Biochemist: The target is DNA-3-methyladenine glycosylase III, a DNA repair enzyme from Thermovirga. Its sequence is: MPSILDIYGALLNYWGPQNWWPGETTDEICIGAILTQNTNWSNVEKALMNLKRKGLLSISSIASAPKEIIEECLKPAGTYRRKALYLMDFSKQVISQLGCIEKLFTLGPNKARKWLLKQKGIGPETADSILCYGGNFPLLVIDAYTLRLGKRMGWLSPEINSYDKAQEELQLYLPKDPKVLGEFHALIVKHSKEICRKKPRCSMCFMMPCCNAVKDAQI

The starting design is a 65-residue minibinder: MKLKDYLKKFSKKFKKAAKEFLKIFKDFNLTPKEFSKEAYKYFKERGYSLKSAQSFLFAYFLYRP

Modelled complex:
């Protein structure tokens, strides 16, 4: 049976590089990670463009901007009043406590993650996205797609629902390399959206020979 | 495991068909989705199962650079 790392390579060969997280700066990555909660990326892109057009696509500019302007920019991302509150509070805390976001990444992984988790509106998925994609920490982001695909492939126990346990179990089989872990997360999302959906398109899935979920149903 | 070792699990007849498929599409600029579609079609037309075509594709993407 191929390893999980081998499957990562096969997914990369099939889908190609996903170029996650799109953004020119670490600030953009953090802002995007906060905005993408409970919405799709196309909506986040619109909100990021609105911020950019107003000169507000940075943590420092958001920290000092009028609330109403931020709210207007974020309308495409949904729940925009709550997201504006969280994003502005996060930005003010970065400026007052750290000076800049890059300072966060000098605290070491445990302290950086704890700091992020104390911020309103930031859960483990968002925190690890910022750390992996923004800070180059070797953390696999565990979202609903990762849990579903991992259970279907047999990488994770069907009963697992703990974020930290799923992350630990998958990371045992993967290099401690943020490029690999970030790309694997992106490839899992791509495959889950295109092929291994809620109603999976198993007849189109090249991973069927090693899929535990399919072994009971196919041919 | 190497592609060669994985392919040993297949019949001599299937391995020959797989090599012929690769020769036909070797120089085409097909996306992975297009390549997969052609492989499913090629093997189905020659009486092979969906599982056989998927096993070929799995090996191809697992070991293809």
């Amino acid at each position: 049976m191929p390893s999980i790392l081998d499957i990562y390579g096969a997914l990369l060969n099939y889908w190609g590089p996903q170029n996650w997280w799109p953004g020119e700066t670490t600030d953009e990555i953090c802002i995007g990670a906060i905005l993408t909660q409970n919405t799709n990326w196309s909506n986040v892109e619109k909100a990021l463009m609105n911020l950019k057009r107003k000169g507000l696509l940075s943590i420092s500019s958001i920290a000092s901007a009028p609330k109403e302007i931020i709210e207007e920019c974020l309308k495409p991302a949904g729940t925009y009043r709550r997201k504006a509150l969280y994003l502005m509070d996060f930005s003010k805390q970065v400026i007052s406590q750290l000076g800049c976001i890059e300072k966060l990444f000098t605290l070491g992984p445990n302290k950086a993650r704890k700091w992020l988790l104390k911020q309103k509106g930031i859960g483990p998925e968002t925190a690890d996205s910022i750390l992996c994609y923004g800070g180059n920490f070797p953390l696999l982001v565990i979202d609903a797609y990762t849990l579903r695909l991992g259970k279907r492939m047999g990488w994770l126990s069907p009963e697992i629902n703990s974020y930290d346990k799923a992350q630990e179990e998958l990371q045992l089989y993967l290099p401690k390399d943020p490029k690999v872990l970030g790309e694997f997360h992106a490839l899992i999302v791509k495959h889950s959206k295109e092929i291994c959906r809620k109603k999976p398109r198993c007849s189109m899935c090249f991973m069927m020979p090693c899929c535990n979920a399919v072994k009971d149903a196919q041919i | 495991m190497k592609l060669k070792d994985y392919l040993k699990k297949f019949s001599k007849k299937f391995k020959k068909a797989a090599k012929e498929f690769l020769k036909i599409f070797k120089d085409f600029n097909l996306t992975p989705k297009e390549f997969s579609k052609e492989a499913y079609k090629y093997f189905k037309e020659r009486g092979y199962s969906l599982k056989s075509a998927q096993s070929f594709l799995f090996a191809y993407f697992l070991y293809r650079p």

Where does it sit?

Structural biologist: On a site joining the target's N-terminal region, including Pro2, Ile7, Asn13 and Tyr14, with its loop from Cys202 to Cys210. The binder's fourth helix makes most of the contacts. All structures and outcomes here come from computation, not from an assay.

Biochemist: Each step makes replacements in the best binder so far, the template. Assume Lys33Leu/Phe58Asn is introduced. Lys33 grazes target Tyr14 and Glu194, while Phe58, in helix 4, nestles among target Pro2, Ile7, Phe206, Met207, Pro209 and Cys210. Is binding predicted to drop?

Structural biologist: Yes, sharply, and no reliable complex emerges. A small, polar asparagine probably cannot fill that hydrophobic pocket, though either replacement could contribute.

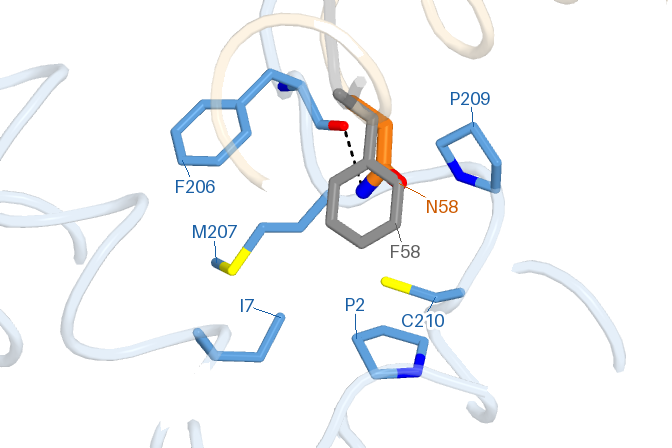
Phe58Asn is shown near target Pro2, Ile7 and Phe206, with the old side chain gray, the new one orange and target residues blue. Here and below, any dashes link polar atoms that lie close in one sampled model; the text follows the consensus of the predictions, so the two can differ.

Biochemist: Pro32, in helix 3, rests on target Tyr14, and Arg64, in the binder's tail, hydrogen-bonds through its backbone to target Asn13. How would Pro32Leu/Arg64Tyr change the interaction?

Structural biologist: It is predicted to weaken greatly, leaving the binder's placement uncertain. The compact proline may fit best there, but the effects aren't separated.

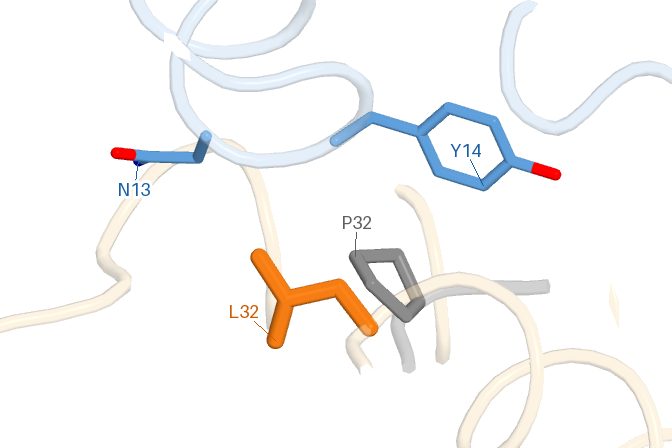
Pro32Leu is shown beside target Asn13 and Tyr14.

Biochemist: In helix 4, Leu50 touches target Ser203, and Leu62 touches target Pro2 and Asp6. With Leu50Val/Leu62Glu, would binding get stronger?

Structural biologist: No, predicted binding is far weaker, with no dependable arrangement. Glutamate may be repelled by target Asp6, and valine has less reach than leucine.

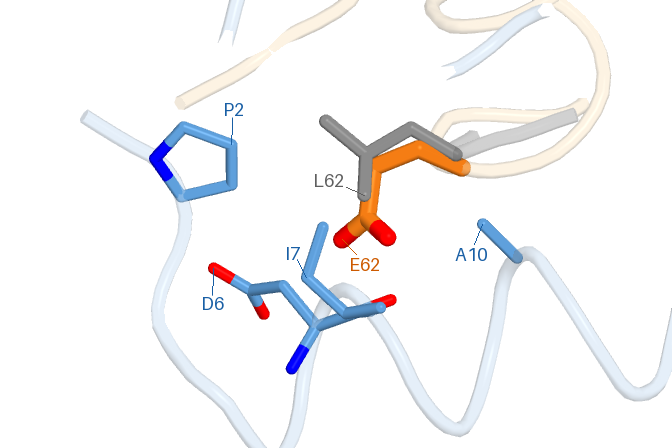
Leu62Glu is shown with target Pro2, Asp6, Ile7 and Ala10.

Biochemist: Take Tyr6Asp/Phe61Ser. Tyr6, in helix 1, brushes target Pro209. Phe61, in helix 4, lies against target Asn13, Tyr14 and Phe206, its backbone hydrogen-bonded to Asn13. Does predicted binding fall?

Structural biologist: Yes, steeply, and the binder finds no convincing position. Losing the ring that meets the target's aromatics is a plausible cause, although Tyr6Asp may matter too.

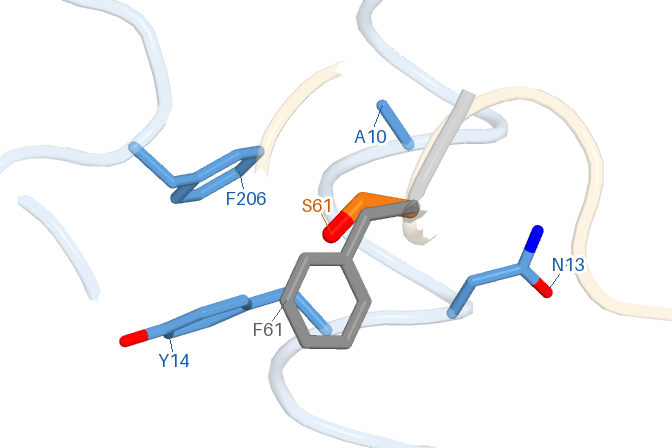
Phe61Ser is shown with target Asn13, Tyr14 and Phe206.

Biochemist: Tyr40, in helix 3, only skims target Ser203 through Phe206, and Arg64 has its backbone bond to target Asn13. What would Tyr40Arg/Arg64Lys do?

Structural biologist: It strengthens predicted binding and becomes the template. Arg40 hydrogen-bonds to the backbone of target Ser203 and Met204 and leans on Met204. Lys64 keeps the bond to target Asn13 and also packs against it, while Leu62 gains target Ala10. Arginine's long reach and hydrogen-bond donors probably suit the loop's carbonyls, though both replacements may help.

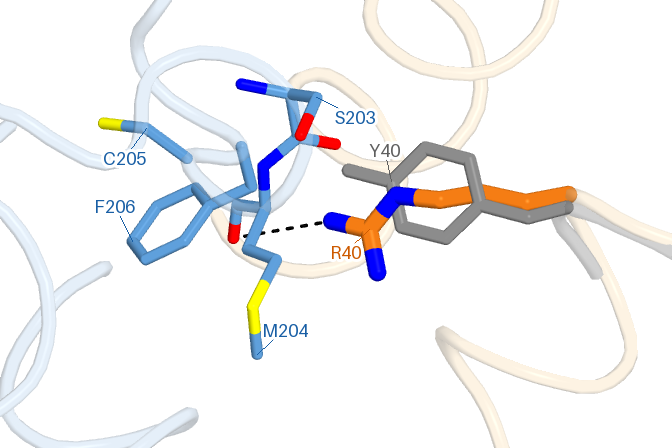
Tyr40Arg is shown beside target Ser203 through Phe206.

Biochemist: Lys33 now touches target Trp15. Gln54, in helix 4, bonds to the backbone of target Cys202, Ser203 and Cys205 and contacts Met208 and Pro209. Would Lys33Ile/Gln54Tyr bind more strongly?

Structural biologist: No, it is expected to bind much more weakly. Ile33 still meets target Trp15, and Tyr54 bonds to the backbone of target Ser203 and Met204, but Arg40 loses its hold on those residues. The bulky tyrosine may displace it.

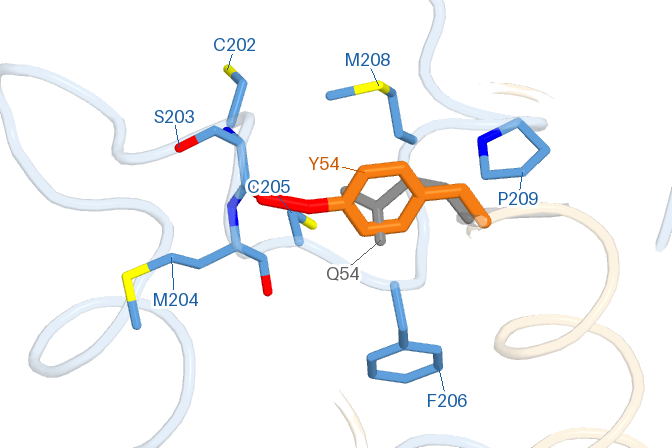
Gln54Tyr is shown with target Ser203, Met204, Phe206 and Met208.

Biochemist: Assume Leu50Ser/Phe58Tyr, changing the leucine on target Ser203 and the ring in the hydrophobic pocket. Is binding predicted to drop?

Structural biologist: Yes, heavily, with no trustworthy complex. The pocket may not accommodate an added hydroxyl, but serine also removes nonpolar surface at position 50.

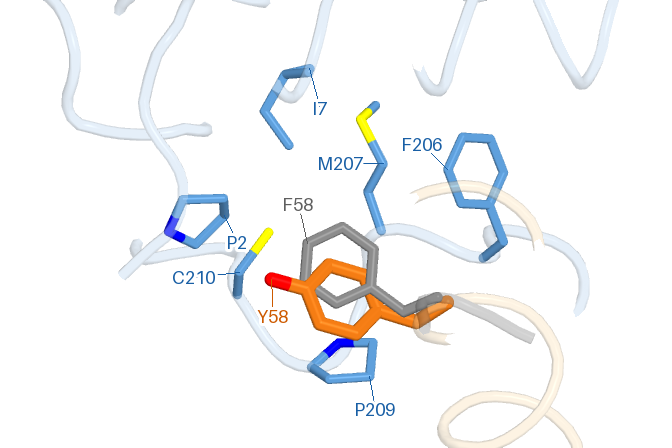
Phe58Tyr is shown among target Pro2, Ile7, Phe206 and Met207.

Biochemist: Phe61 currently contacts target Ala10, Asn13, Tyr14 and Phe206. How would Phe61Gln alone change the interaction?

Structural biologist: It greatly weakens modelled binding, and the binder can't be placed reliably. This isolates position 61, where a flexible amide apparently cannot substitute for a broad hydrophobic ring.

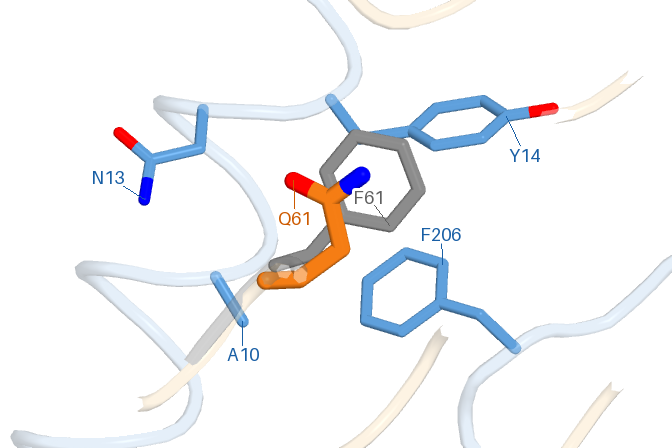
Phe61Gln is shown with target Ala10, Asn13, Tyr14 and Phe206.

Biochemist: Lys33 rests on target Trp15, and Leu62 on target Pro2, Asp6 and Ala10. If the binder carried Lys33Arg/Leu62Tyr, would binding improve?

Structural biologist: No, the prediction is far worse, and too uncertain to give contacts. Arginine keeps the charge, so crowding by tyrosine is a tempting explanation, but it remains a guess.

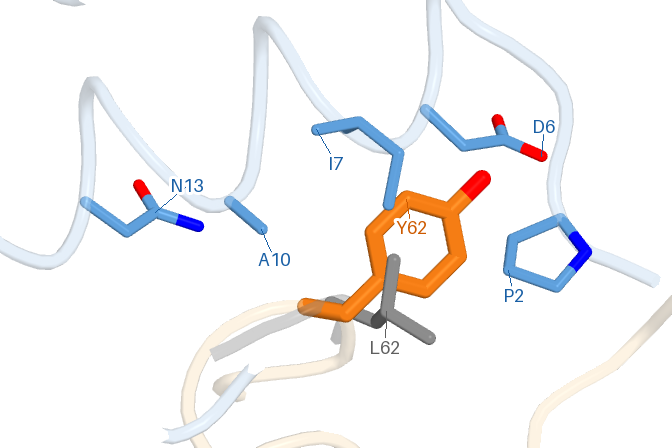
Leu62Tyr, laid onto the earlier design's pose, is shown near target Pro2, Asp6 and Ala10.

Biochemist: Consider Lys51Tyr/Gln54Asn. Lys51, in helix 4, touches target Met208, and Gln54 bonds to the target loop's backbone. Is binding expected to drop?

Structural biologist: No, it's predicted to rise, and both replacements enter the template. Tyr51 covers target Met208 and Pro209. Asn54 keeps only the backbone bond to target Ser203, and lies against Phe206, Met208 and Pro209. The ring may supply useful nonpolar packing while the shorter amide fits beside it.

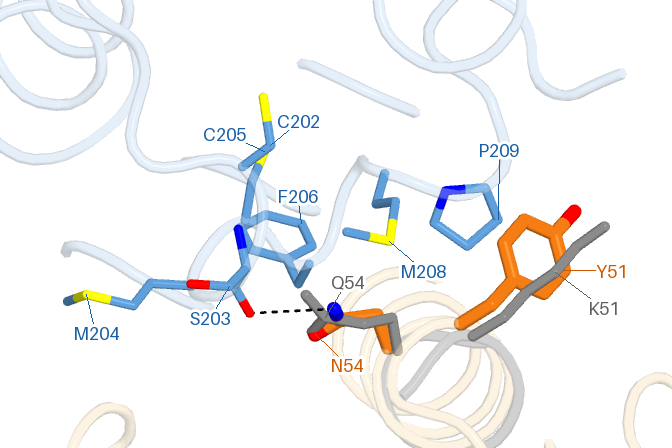
Lys51Tyr/Gln54Asn is shown with target Ser203, Phe206, Met208 and Pro209.

Biochemist: Leu57, in helix 4, hardly reaches target Phe206, while Phe58 fills the neighbouring pocket. How would Leu57Tyr/Phe58Gly fare?

Structural biologist: Computed binding is much weaker, without a credible complex. Glycine would empty the pocket and could loosen the helix, and the new tyrosine evidently doesn't compensate.

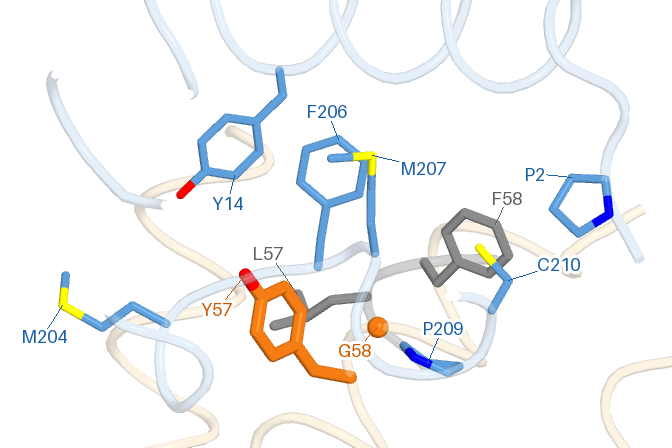
Leu57Tyr/Phe58Gly is shown near target Tyr14, Phe206 and Met207.

Biochemist: With Tyr51 on target Met208 and Pro209, and Leu57 grazing target Phe206, would Tyr51Met/Leu57Phe strengthen binding?

Structural biologist: No, it is predicted to weaken it considerably. Met51 keeps the same partners and Phe57 packs against target Phe206, but Arg40 stops packing against target Met204 and Asn54 loses its bond to target Ser203. The pair may shift the binder along the loop.

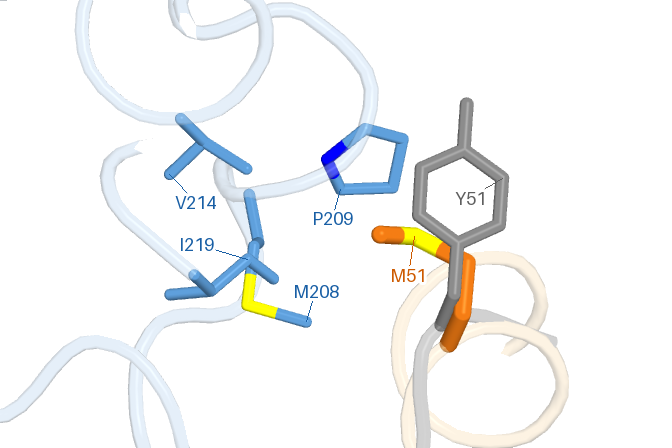
Tyr51Met is shown beside target Met208 and Pro209.

Biochemist: Assume Asn54Gly/Leu57Phe. Asn54 bonds to target Ser203 and packs into the loop, and Leu57 sits at the edge of target Phe206. Does predicted binding drop?

Structural biologist: Yes, severely, with no reliable placement. Phe57 still allows a defined complex in the previous step, so losing the amide and its helix support probably adds damage.

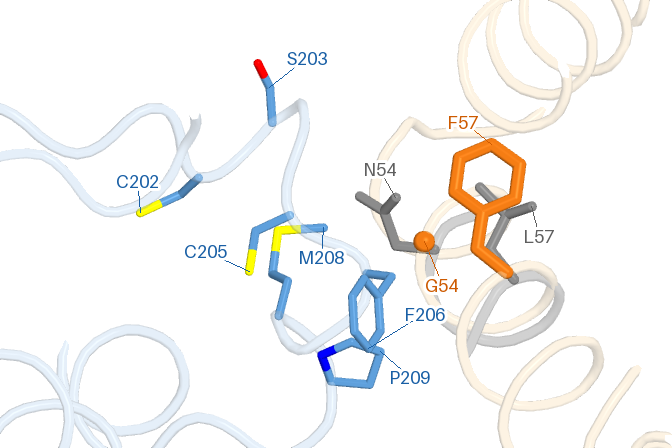
Asn54Gly/Leu57Phe is shown with target Ser203, Phe206 and Met208.

Biochemist: Phe21, in helix 2, makes no consistent target contact. How would Phe21Ile change the interaction?

Structural biologist: It likely wouldn't: predicted binding is about level, and the template stays. Isoleucine also remains off the interface.

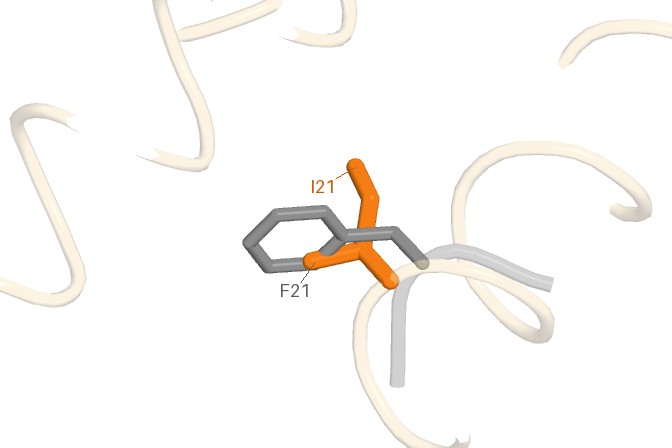
Phe21Ile is shown with no target residue close enough to draw.

Biochemist: Leu50 still touches target Ser203. If the binder carried Leu50Ile, would binding get stronger?

Structural biologist: Yes, it is predicted to, and this becomes the template. Ile50 reaches target Met208 as well as Ser203, and binder Ser55 takes over from Asn54 against target Pro209. Branching differently at the same size seems to improve the fit.

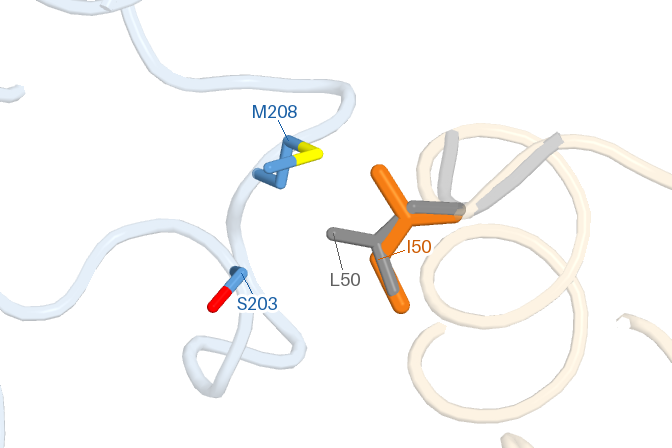
Leu50Ile is shown with target Ser203 and Met208.

Biochemist: Arg40 bonds to the backbone of target Ser203 and Met204. With Arg40Met, is binding predicted to fall?

Structural biologist: Yes, a long way. Met40 merely brushes target Ser203, while Lys33 loses target Trp15 and Ser55 loses target Pro209. Methionine's side chain cannot donate hydrogen bonds, which suggests arginine's bonds anchor this edge.

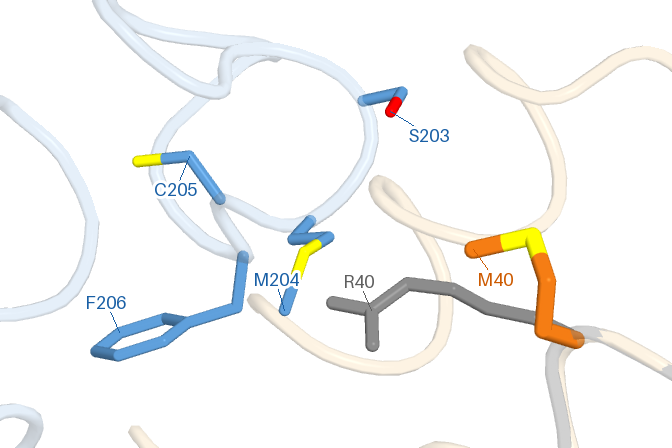
Arg40Met is shown beside target Ser203 through Phe206.

Biochemist: Neither Phe25, in helix 2, nor Phe28, in the following loop, stays in touch with the target. What would Phe25Thr/Phe28Lys change?

Structural biologist: Little in predicted binding, so it isn't kept. The new residues don't engage the target either, which probably explains it.

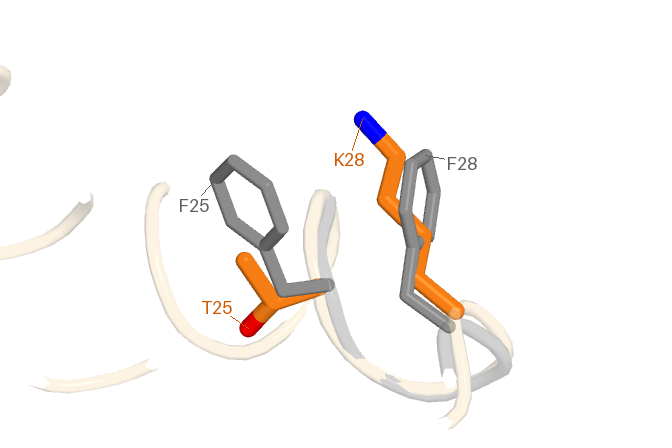
Phe25Thr/Phe28Lys is shown with no target residue near enough to draw.

Biochemist: Leu57 skims target Phe206, and Phe58 occupies the pocket between target Ile7 and the loop. Would Leu57Gln/Phe58Asn bind more strongly?

Structural biologist: No, predicted binding is far weaker, and the complex is ill-defined. Polar amides probably suit this greasy surface poorly.

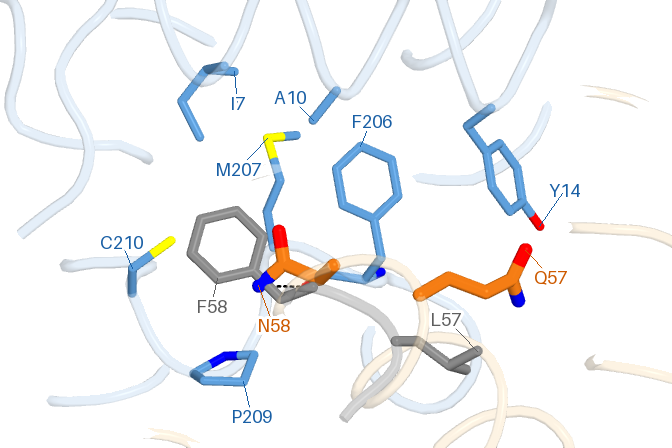
Leu57Gln/Phe58Asn is shown near target Ile7, Tyr14, Phe206 and Met207.

Biochemist: Which design is best overall?

Structural biologist: The one carrying Tyr40Arg/Leu50Ile/Lys51Tyr/Gln54Asn/Arg64Lys, which has a confidently modelled interface and far better predicted binding than the start. Its sequence is: MKLKDYLKKFSKKFKKAAKEFLKIFKDFNLTPKEFSKEARKYFKERGYSIYSANSFLFAYFLYKP

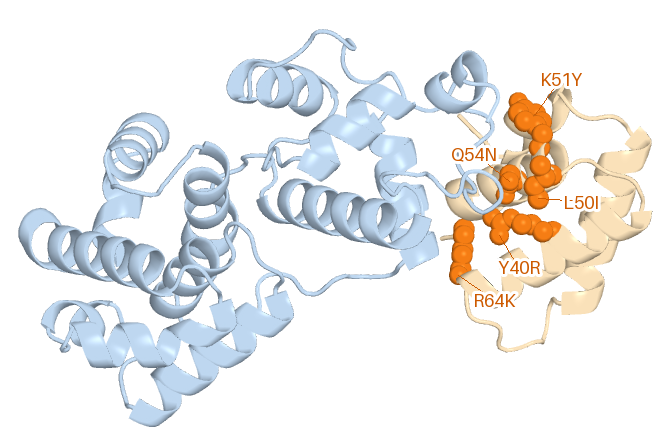
The whole final complex is shown with the target pale blue, the binder pale orange and side chains that differ from the start as orange spheres.

Biochemist: So what does this target want from a binder?

Structural biologist: The predictions favor a hydrophobic face on helix 4: Phe58 in the pocket, Phe61 against target Tyr14 and Phe206, and Leu62 by target Pro2 and Ala10. Of these, only Phe61 is tested alone. Along the target loop, they favor hydrogen-bond donors to the backbone, Arg40 and a compact Asn54, with Ile50 and Tyr51 covering target Met208. Binder Pro32, Lys33 and Lys64 line the rim at target Tyr14, Trp15 and Asn13, while the replacements at binder positions 21, 25 and 28 make little difference.

They argue against small or polar residues at binder position 61 and against losing the donor at 40. On the less certain evidence of paired replacements, they also disfavor replacing Phe58, Leu57 or Pro32, putting glycine or a bulky ring at 54, and placing an acid or a large aromatic at 62.